# Mutating a nanobody against a winged helix-turn-helix protein

The target is a winged helix-turn-helix domain-containing protein from Hyphomicrobiales.

Target sequence: MQFRLLEALMQKPEIVWSRQELIDAVWGQGAIVEPRTVDIHIGHIRRALARYGPNLVRTVQGWGYALDRSAAPLQ

Starting nanobody, numbered sequentially: QVQLQESGGGLVQAGGSLRLSCAASGHISNIKQTGWFRQAPGKEREFVGAIRLGDGSTSYADSVKDRFTISRDNAKNTVYLEMNNLKPEDTAVYYCAAVDTTYDYDHYYEINAYWGQGTQVTVSS

The two are predicted to dock like this:
Amino acid sequence: MQFRLLEALMQKPEIVWSRQELIDAVWGQGAIVEPRTVDIHIGHIRRALARYGPNLVRTVQGWGYALDRSAAPLQ
Amino acid sequence: QVQLQESGGGLVQAGGSLRLSCAASGHISNIKQTGWFRQAPGKEREFVGAIRLGDGSTSYADSVKDRFTISRDNAKNTVYLEMNNLKPEDTAVYYCAAVDTTYDYDHYYEINAYWGQGTQVTVSS
């Protein structure tokens, strides 16, 4: 799940994804997934990416998450 | 530095239509996305849909897909939410939000969100 979530973010660097958009992209449309599940996986991705630089996954308050453009080379 | 003003909310019968507007003013040149969110009483704010202003691409929550359409008027710096076939469960305060990207001195991007104060939409059965 974390890999697929990171892969989705990497497709559109700096585009902010709502939690529901991420659920649809990773778990599929109509999936019953609590938005909090996205937050948990984002936390894991942040920890995994910390060795490559600070704040590569950005929280956009009230909206969702984005991958910083500087993380694009990780593809 | 960005102000967003929603308008167009009101009372409408089930099956009806309504168009919300989100007018942006201030330092708007770096706005990359505009989105619509809604919050019903006692529920968390939920995503409705968004438009990327660079290429005009849109996304929608499943619950509103095929009923709601987001469009824009770049000359007026305004994004619209056209709501058709409204249902009582669409009753909520609707918020627009905008995202900008600001480059800082150490080459990190700042991604900031700005929010309107909301407009009430009430759909009667």

All structures and binding changes here are computed predictions, not laboratory measurements.

## p.Tyr109Arg/p.Ile111Tyr

Is this CDR3 variant predicted to bind less or more avidly than the starting design? More avidly, so it becomes the incumbent.

Arg109 keeps the backbone hydrogen bond to target Arg58 and adds salt bridges to target Glu14 and Asp68. Where Ile111 lay against target Arg58 and Val60, tyrosine also reaches Glu14, Val16 and Ala66 and hydrogen-bonds to Asp68. Both plausibly suit this partly acidic, partly hydrophobic surface.

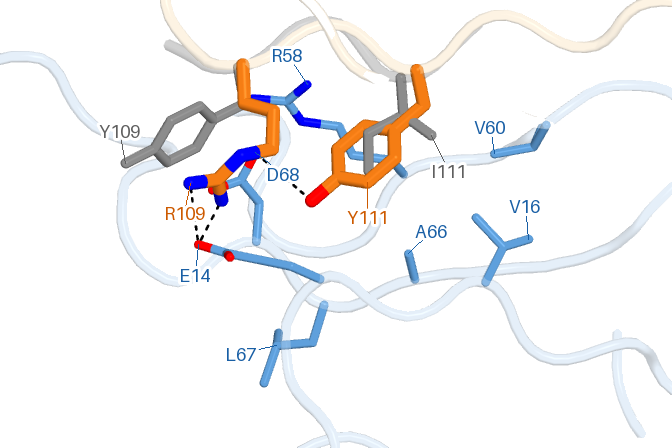
Mutations p.Tyr109Arg/p.Ile111Tyr near target Glu14, Arg58 and Asp68, with old side chains gray, new ones orange and target residues blue. Throughout, dashed lines are the polar contacts of just the one model drawn; the text follows the consensus of the predictions, so the two can differ.

## p.Asn112Tyr

Where does this variant's predicted binding land relative to the incumbent? Far below it.

Asn112, in CDR3, has no lasting contact with the target, yet tyrosine leaves the complex without a reliable placement. The contacts do not explain why.

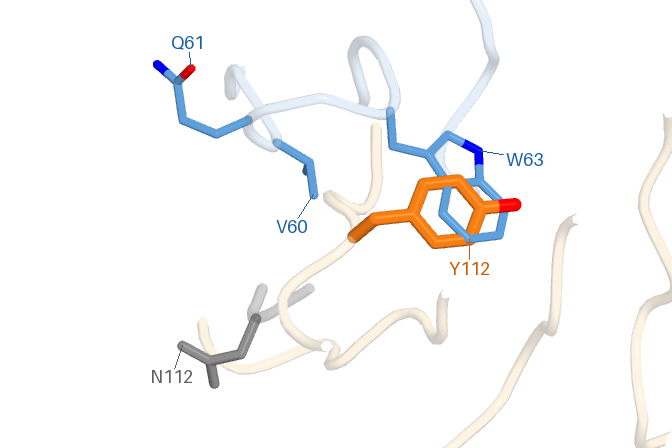
Mutation p.Asn112Tyr on the earlier pose, beside target Val60, Gln61 and Trp63.

## p.Tyr111Glu

Does this mutation weaken predicted binding? Yes, greatly.

Glutamate forms a salt bridge with target Arg58, but the ring's broad packing and hydrogen bond to target Asp68 disappear, and the binder shifts. One charge pair apparently cannot replace that coverage.

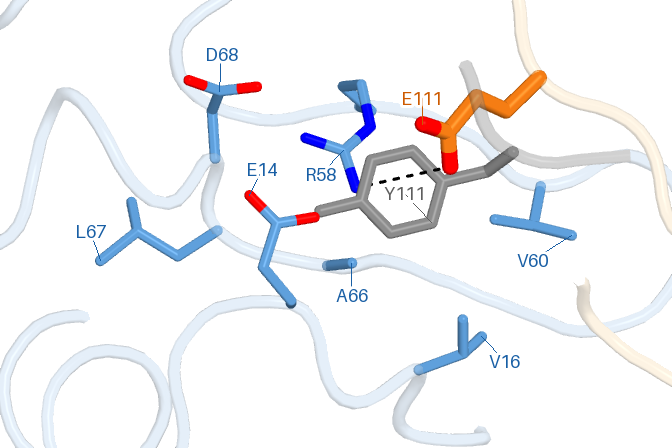
Mutation p.Tyr111Glu among target Glu14, Arg58, Val60 and Asp68.

## p.Thr34Arg/p.Tyr108Trp

Is this variant predicted to bind less or more avidly? Less avidly.

Binder position 34, in CDR1, only grazes target Trp63 either way. Trp108 replaces a marginal CDR3 contact with packing against target Pro54 and Asn55 and a backbone hydrogen bond to Asn55. However, binder Phe47, Ser59 and Arg109 lose packing, which may outweigh the gains.

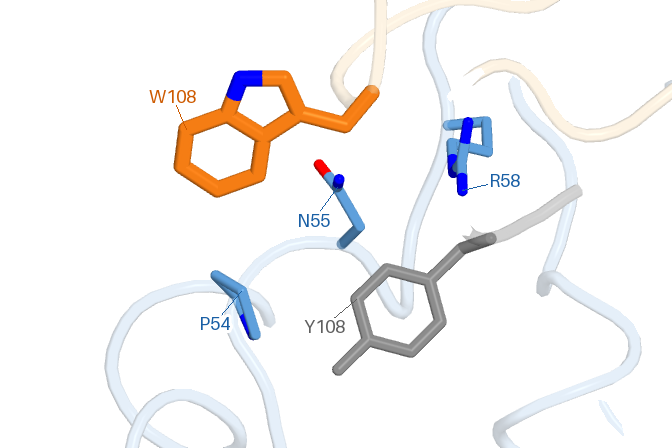
Mutation p.Tyr108Trp near target Pro54, Asn55 and Arg58, with the old binder on the new pose.

## p.Gln33Tyr

Where does this variant land in predicted binding? Far below the incumbent.

Gln33, in CDR1, hydrogen-bonds to the backbone of target Val16 and rests against Val16 and Trp63. With tyrosine, no dependable binding arrangement emerges. A rigid ring probably cannot reproduce the slender amide's fit.

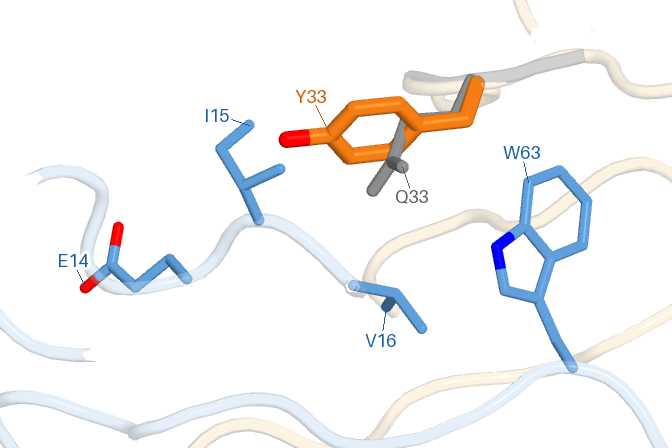
Mutation p.Gln33Tyr on the earlier pose, beside target Val16 and Trp63.

## p.Tyr108Gly

Is this variant expected to be a weaker binder? No, about equivalent, and the incumbent stays.

Tyr108 only brushes target Arg58 and Ser70, and glycine makes no stable contact, so the ring seems dispensable. Elsewhere, binder Glu44 picks up a salt bridge to target Arg19.

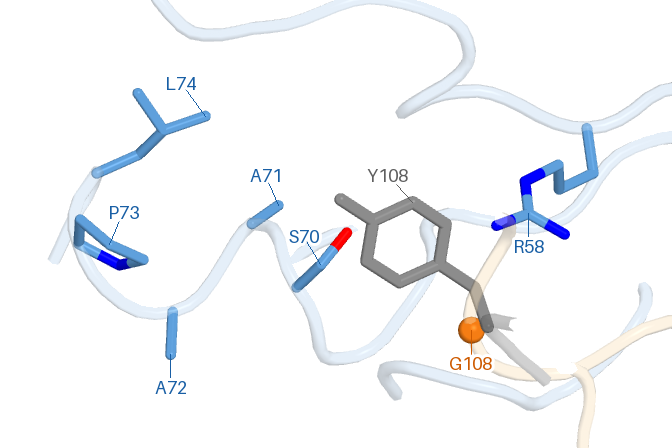
Mutation p.Tyr108Gly near target Arg58 and Ser70.

## p.Gln33Phe/p.Glu110Lys

Is the modelled binding less or more avid than the incumbent's? Much less avid.

Again the binder finds no convincing position. Glu110, in CDR3, had no regular target contact, whereas Gln33 bonded to the target backbone. The tyrosine result casts suspicion on the ring at 33, though the charge reversal could contribute.

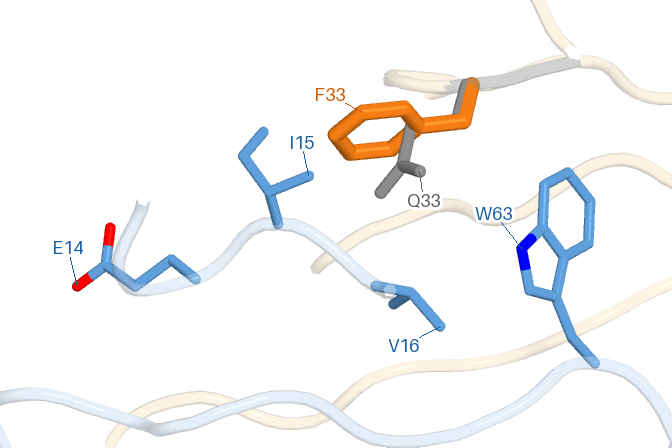
Mutation p.Gln33Phe on the earlier pose, beside target Val16 and Trp63.

## p.Arg52Ile/p.Asp100Ala

Where does this variant's predicted binding land? Above the incumbent, which it replaces.

Arg52, in CDR2, forms a salt bridge with target Glu21 but sits near the positive target Lys12. Isoleucine drops both interactions while still packing against target Ile15, which binder Gln33 now touches too. Relief of repulsion may help, but CDR3 position 100, though without lasting contacts either way, could also matter.

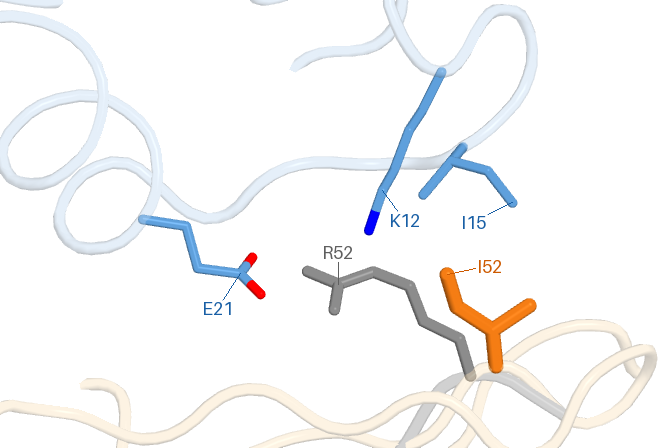
Mutation p.Arg52Ile near target Lys12, Ile15 and Glu21.

## p.Arg109Tyr/p.Ala113Val

Do these mutations weaken predicted binding? Yes, they do.

Tyr109 hydrogen-bonds to target Glu14 and Arg69 but gives up the salt bridges to Glu14 and Asp68. Val113, also in CDR3, packs against target Val60, which alanine only skimmed. The lost charge pairing is a plausible cause, though valine's effect is not separated.

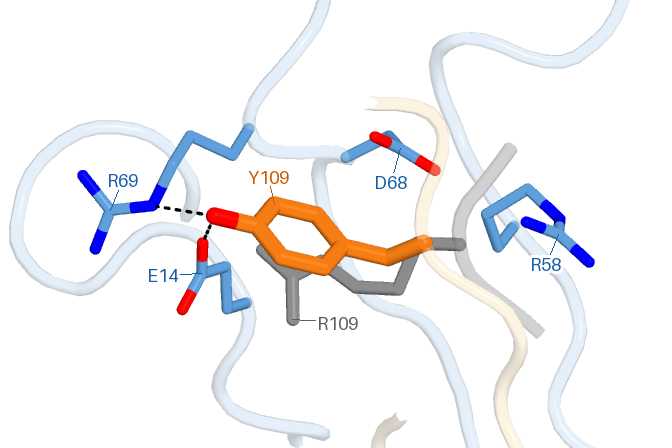
Mutation p.Arg109Tyr among target Glu14, Asp68 and Arg69.

## p.Tyr108Lys

Is this variant predicted to bind less or more avidly? About equally avidly, so it is not kept.

In this incumbent, Tyr108 hydrogen-bonds to target Asn55 and lies against Asn55 and Arg58. Lysine holds none of these contacts, suggesting that they contribute little.

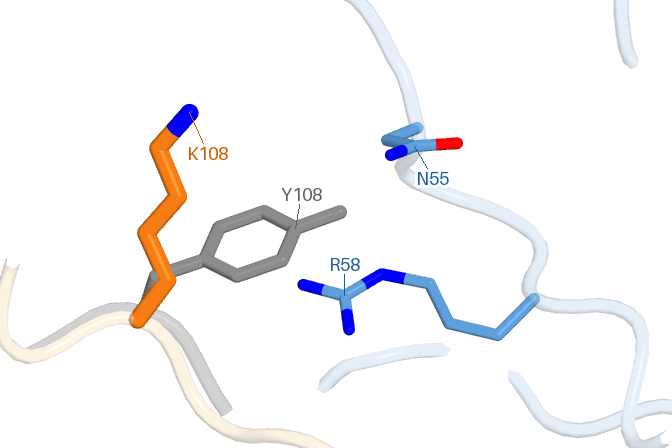
Mutation p.Tyr108Lys near target Asn55 and Arg58.

## p.Tyr103Arg/p.Tyr111Trp

Where does this variant land in predicted binding? Below the incumbent.

Neither residue at CDR3 position 103 engages the target consistently. Trp111 keeps the hydrogen bond to target Asp68 and packs more widely, but binder Arg109 loses its Asp68 salt bridge and its packing against target Glu14. The larger ring may disturb its neighbor, though neither mutation is tested alone.

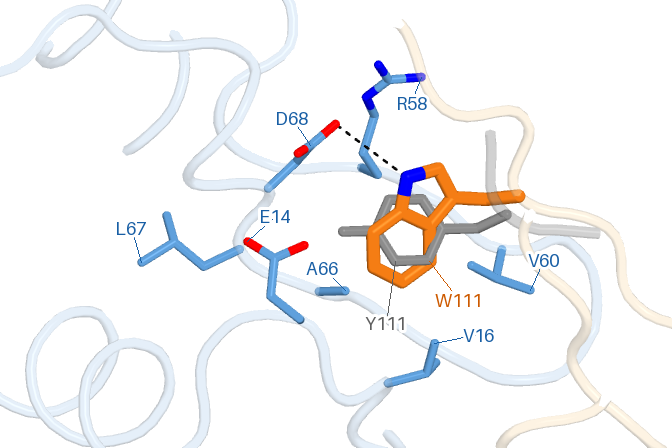
Mutation p.Tyr111Trp among target Glu14, Val16, Val60 and Asp68.

## p.Ile52Ala

Does this mutation make a weaker binder in the prediction? No, a comparable one, and isoleucine stays.

Alanine scarcely reaches target Ile15, while binder Ala50 gains contact with target Trp63. Isoleucine's packing therefore looks unnecessary.

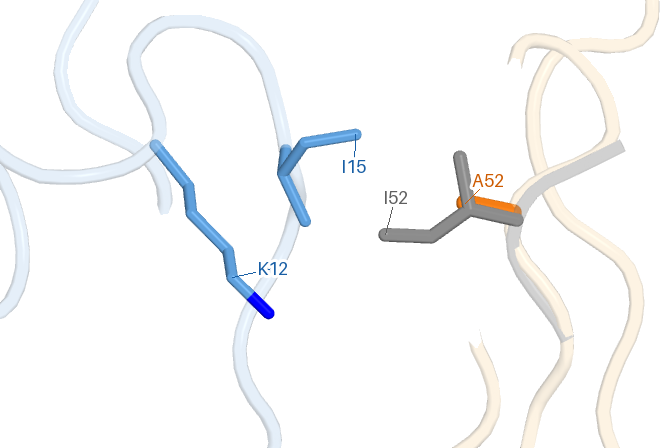
Mutation p.Ile52Ala near target Lys12 and Ile15.

## p.Thr101Ile

Is this variant expected to bind less or more avidly? More avidly, and it becomes the incumbent.

Thr101, in CDR3, has no persistent target contact, whereas isoleucine packs against target Glu14. Glutamate has a short hydrocarbon stretch behind its charge, and covering that may explain the gain.

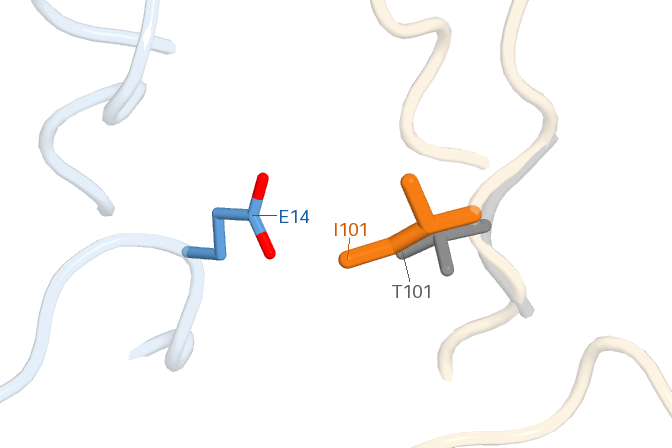
Mutation p.Thr101Ile beside target Glu14.

## p.Ile52Pro

Where does this variant's predicted binding land? On par with the incumbent, which remains.

Like alanine, proline makes only glancing contact with target Ile15. Binder Phe47, Ser59 and Arg109 lose some packing, while binder Ala50 meets target Trp63 and binder Tyr103 hydrogen-bonds to target Arg69. Compact residues seem tolerated at 52.

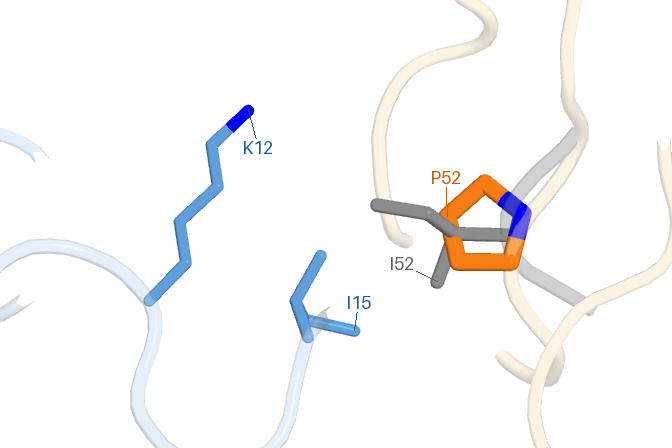
Mutation p.Ile52Pro near target Lys12 and Ile15.

## p.Ile52Tyr/p.His107Gly

Do these mutations weaken predicted binding? Yes, by a wide margin.

Tyr52 still packs against target Ile15 and adds a hydrogen bond to target Glu21, but binder Gln33 loses Ile15, and binder Tyr108 leaves target Asn55 and Arg58. CDR3 position 107 makes no lasting contact either way. Bulk at 52 or a loop loosened by glycine could be responsible.

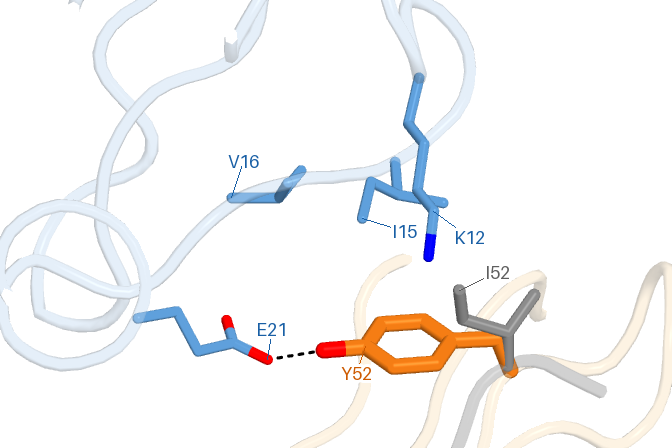
Mutation p.Ile52Tyr near target Lys12, Ile15 and Glu21.

## p.Thr34Phe/p.His107Gln

Is the modelled binding less or more avid? About equally avid, so neither mutation is kept.

Phe34, like threonine, just grazes target Trp63, and Gln107, like histidine, forms no stable contact. Binder Arg109 stops packing against target Glu14, without evident cost.

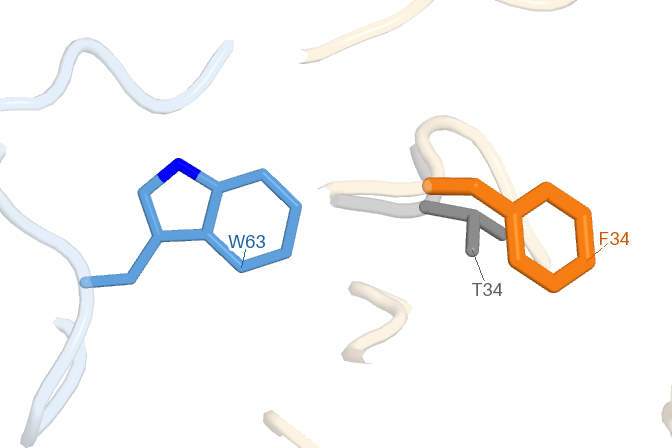
Mutation p.Thr34Phe beside target Trp63.

## p.Ile101Asn/p.Tyr111Asp

Where does this variant land in predicted binding? Far below the incumbent.

Asn101 loses the packing against target Glu14. Asp111 only skims target Arg58 through Gln61, giving up tyrosine's packing and hydrogen bond. Both losses probably count, and the result echoes glutamate at 111.

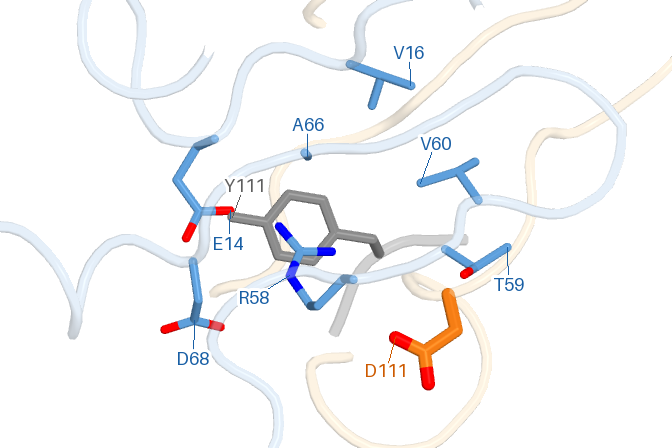
Mutation p.Tyr111Asp near target Arg58, Val60 and Asp68.

## p.Ser59Ile/p.Tyr111Ile

Is this variant expected to be a weaker binder? Yes, much weaker.

Ile59, in CDR2, touches target Glu21 but cannot make serine's hydrogen bond to it. Ile111 retains only target Val60, losing the bond to Asp68. Both mutations remove a hydroxyl facing an acid, and their shares of the loss are unknown.

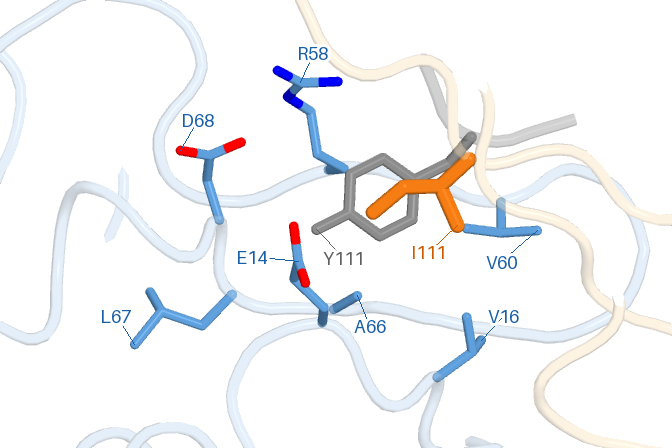
Mutation p.Tyr111Ile near target Arg58, Val60 and Asp68.

## p.Ile52Leu

Is this variant predicted to bind less or more avidly? Less avidly, so the incumbent stands.

Leucine packs against target Ile15 just as isoleucine does, so the contacts do not explain the drop. Since alanine and proline are tolerated, leucine's branching farther from the backbone may fit poorly.

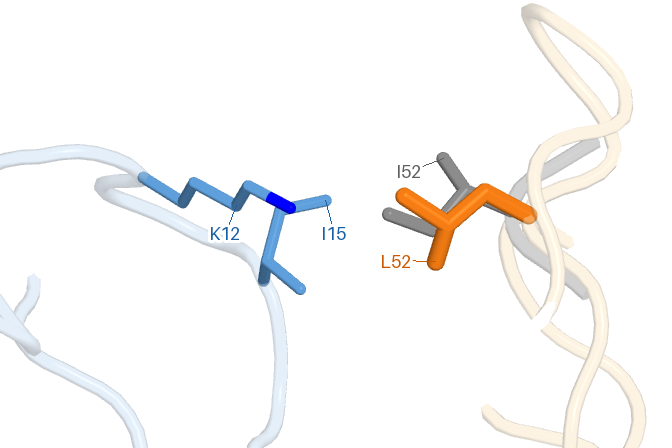
Mutation p.Ile52Leu near target Lys12 and Ile15.

## The best design

The last incumbent carries p.Arg52Ile/p.Asp100Ala/p.Thr101Ile/p.Tyr109Arg/p.Ile111Tyr. It is predicted to bind far better than the starting design, with a confidently modelled interface.

Its sequence: QVQLQESGGGLVQAGGSLRLSCAASGHISNIKQTGWFRQAPGKEREFVGAIILGDGSTSYADSVKDRFTISRDNAKNTVYLEMNNLKPEDTAVYYCAAVAITYDYDHYREYNAYWGQGTQVTVSS

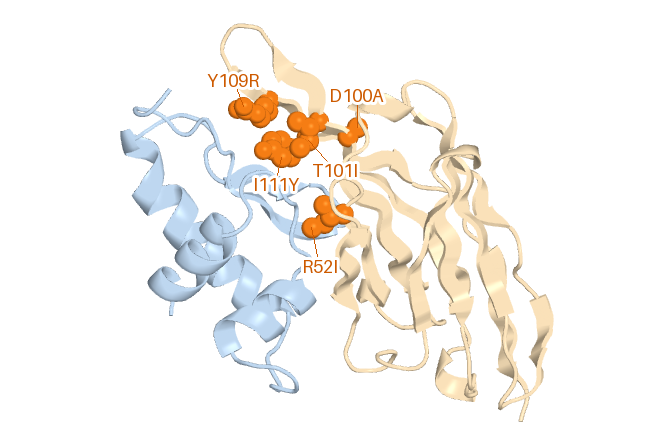
The final complex, with the target pale blue, the binder pale orange and side chains that differ from the start as orange spheres.

## What this target wants

The predictions favor a CDR3 that covers target Glu14, Arg58, Val60 and Asp68. Tyrosine at binder position 111 supplies broad packing and a hydrogen bond, arginine at 109 pairs with the acids, and isoleucine at 101 packs against Glu14. They also favor keeping binder Gln33 for the backbone of target Val16, and probably binder Ser59 for target Glu21. At binder position 52, isoleucine, alanine and proline fare alike, while position 108 tolerates glycine or lysine.

Binder Phe37, Ala97 and Val99 meet target Trp63, and binder Phe47 lies against target Ser18, Gln20 and Glu21, but no trial mutates them.

The predictions disfavor aromatic rings at binder position 33, tyrosine at 112, acids at 111 and leucine at 52. Paired mutations also cast doubt on tyrosine at 52 and tryptophan at 108 or 111, where added contacts come with losses elsewhere.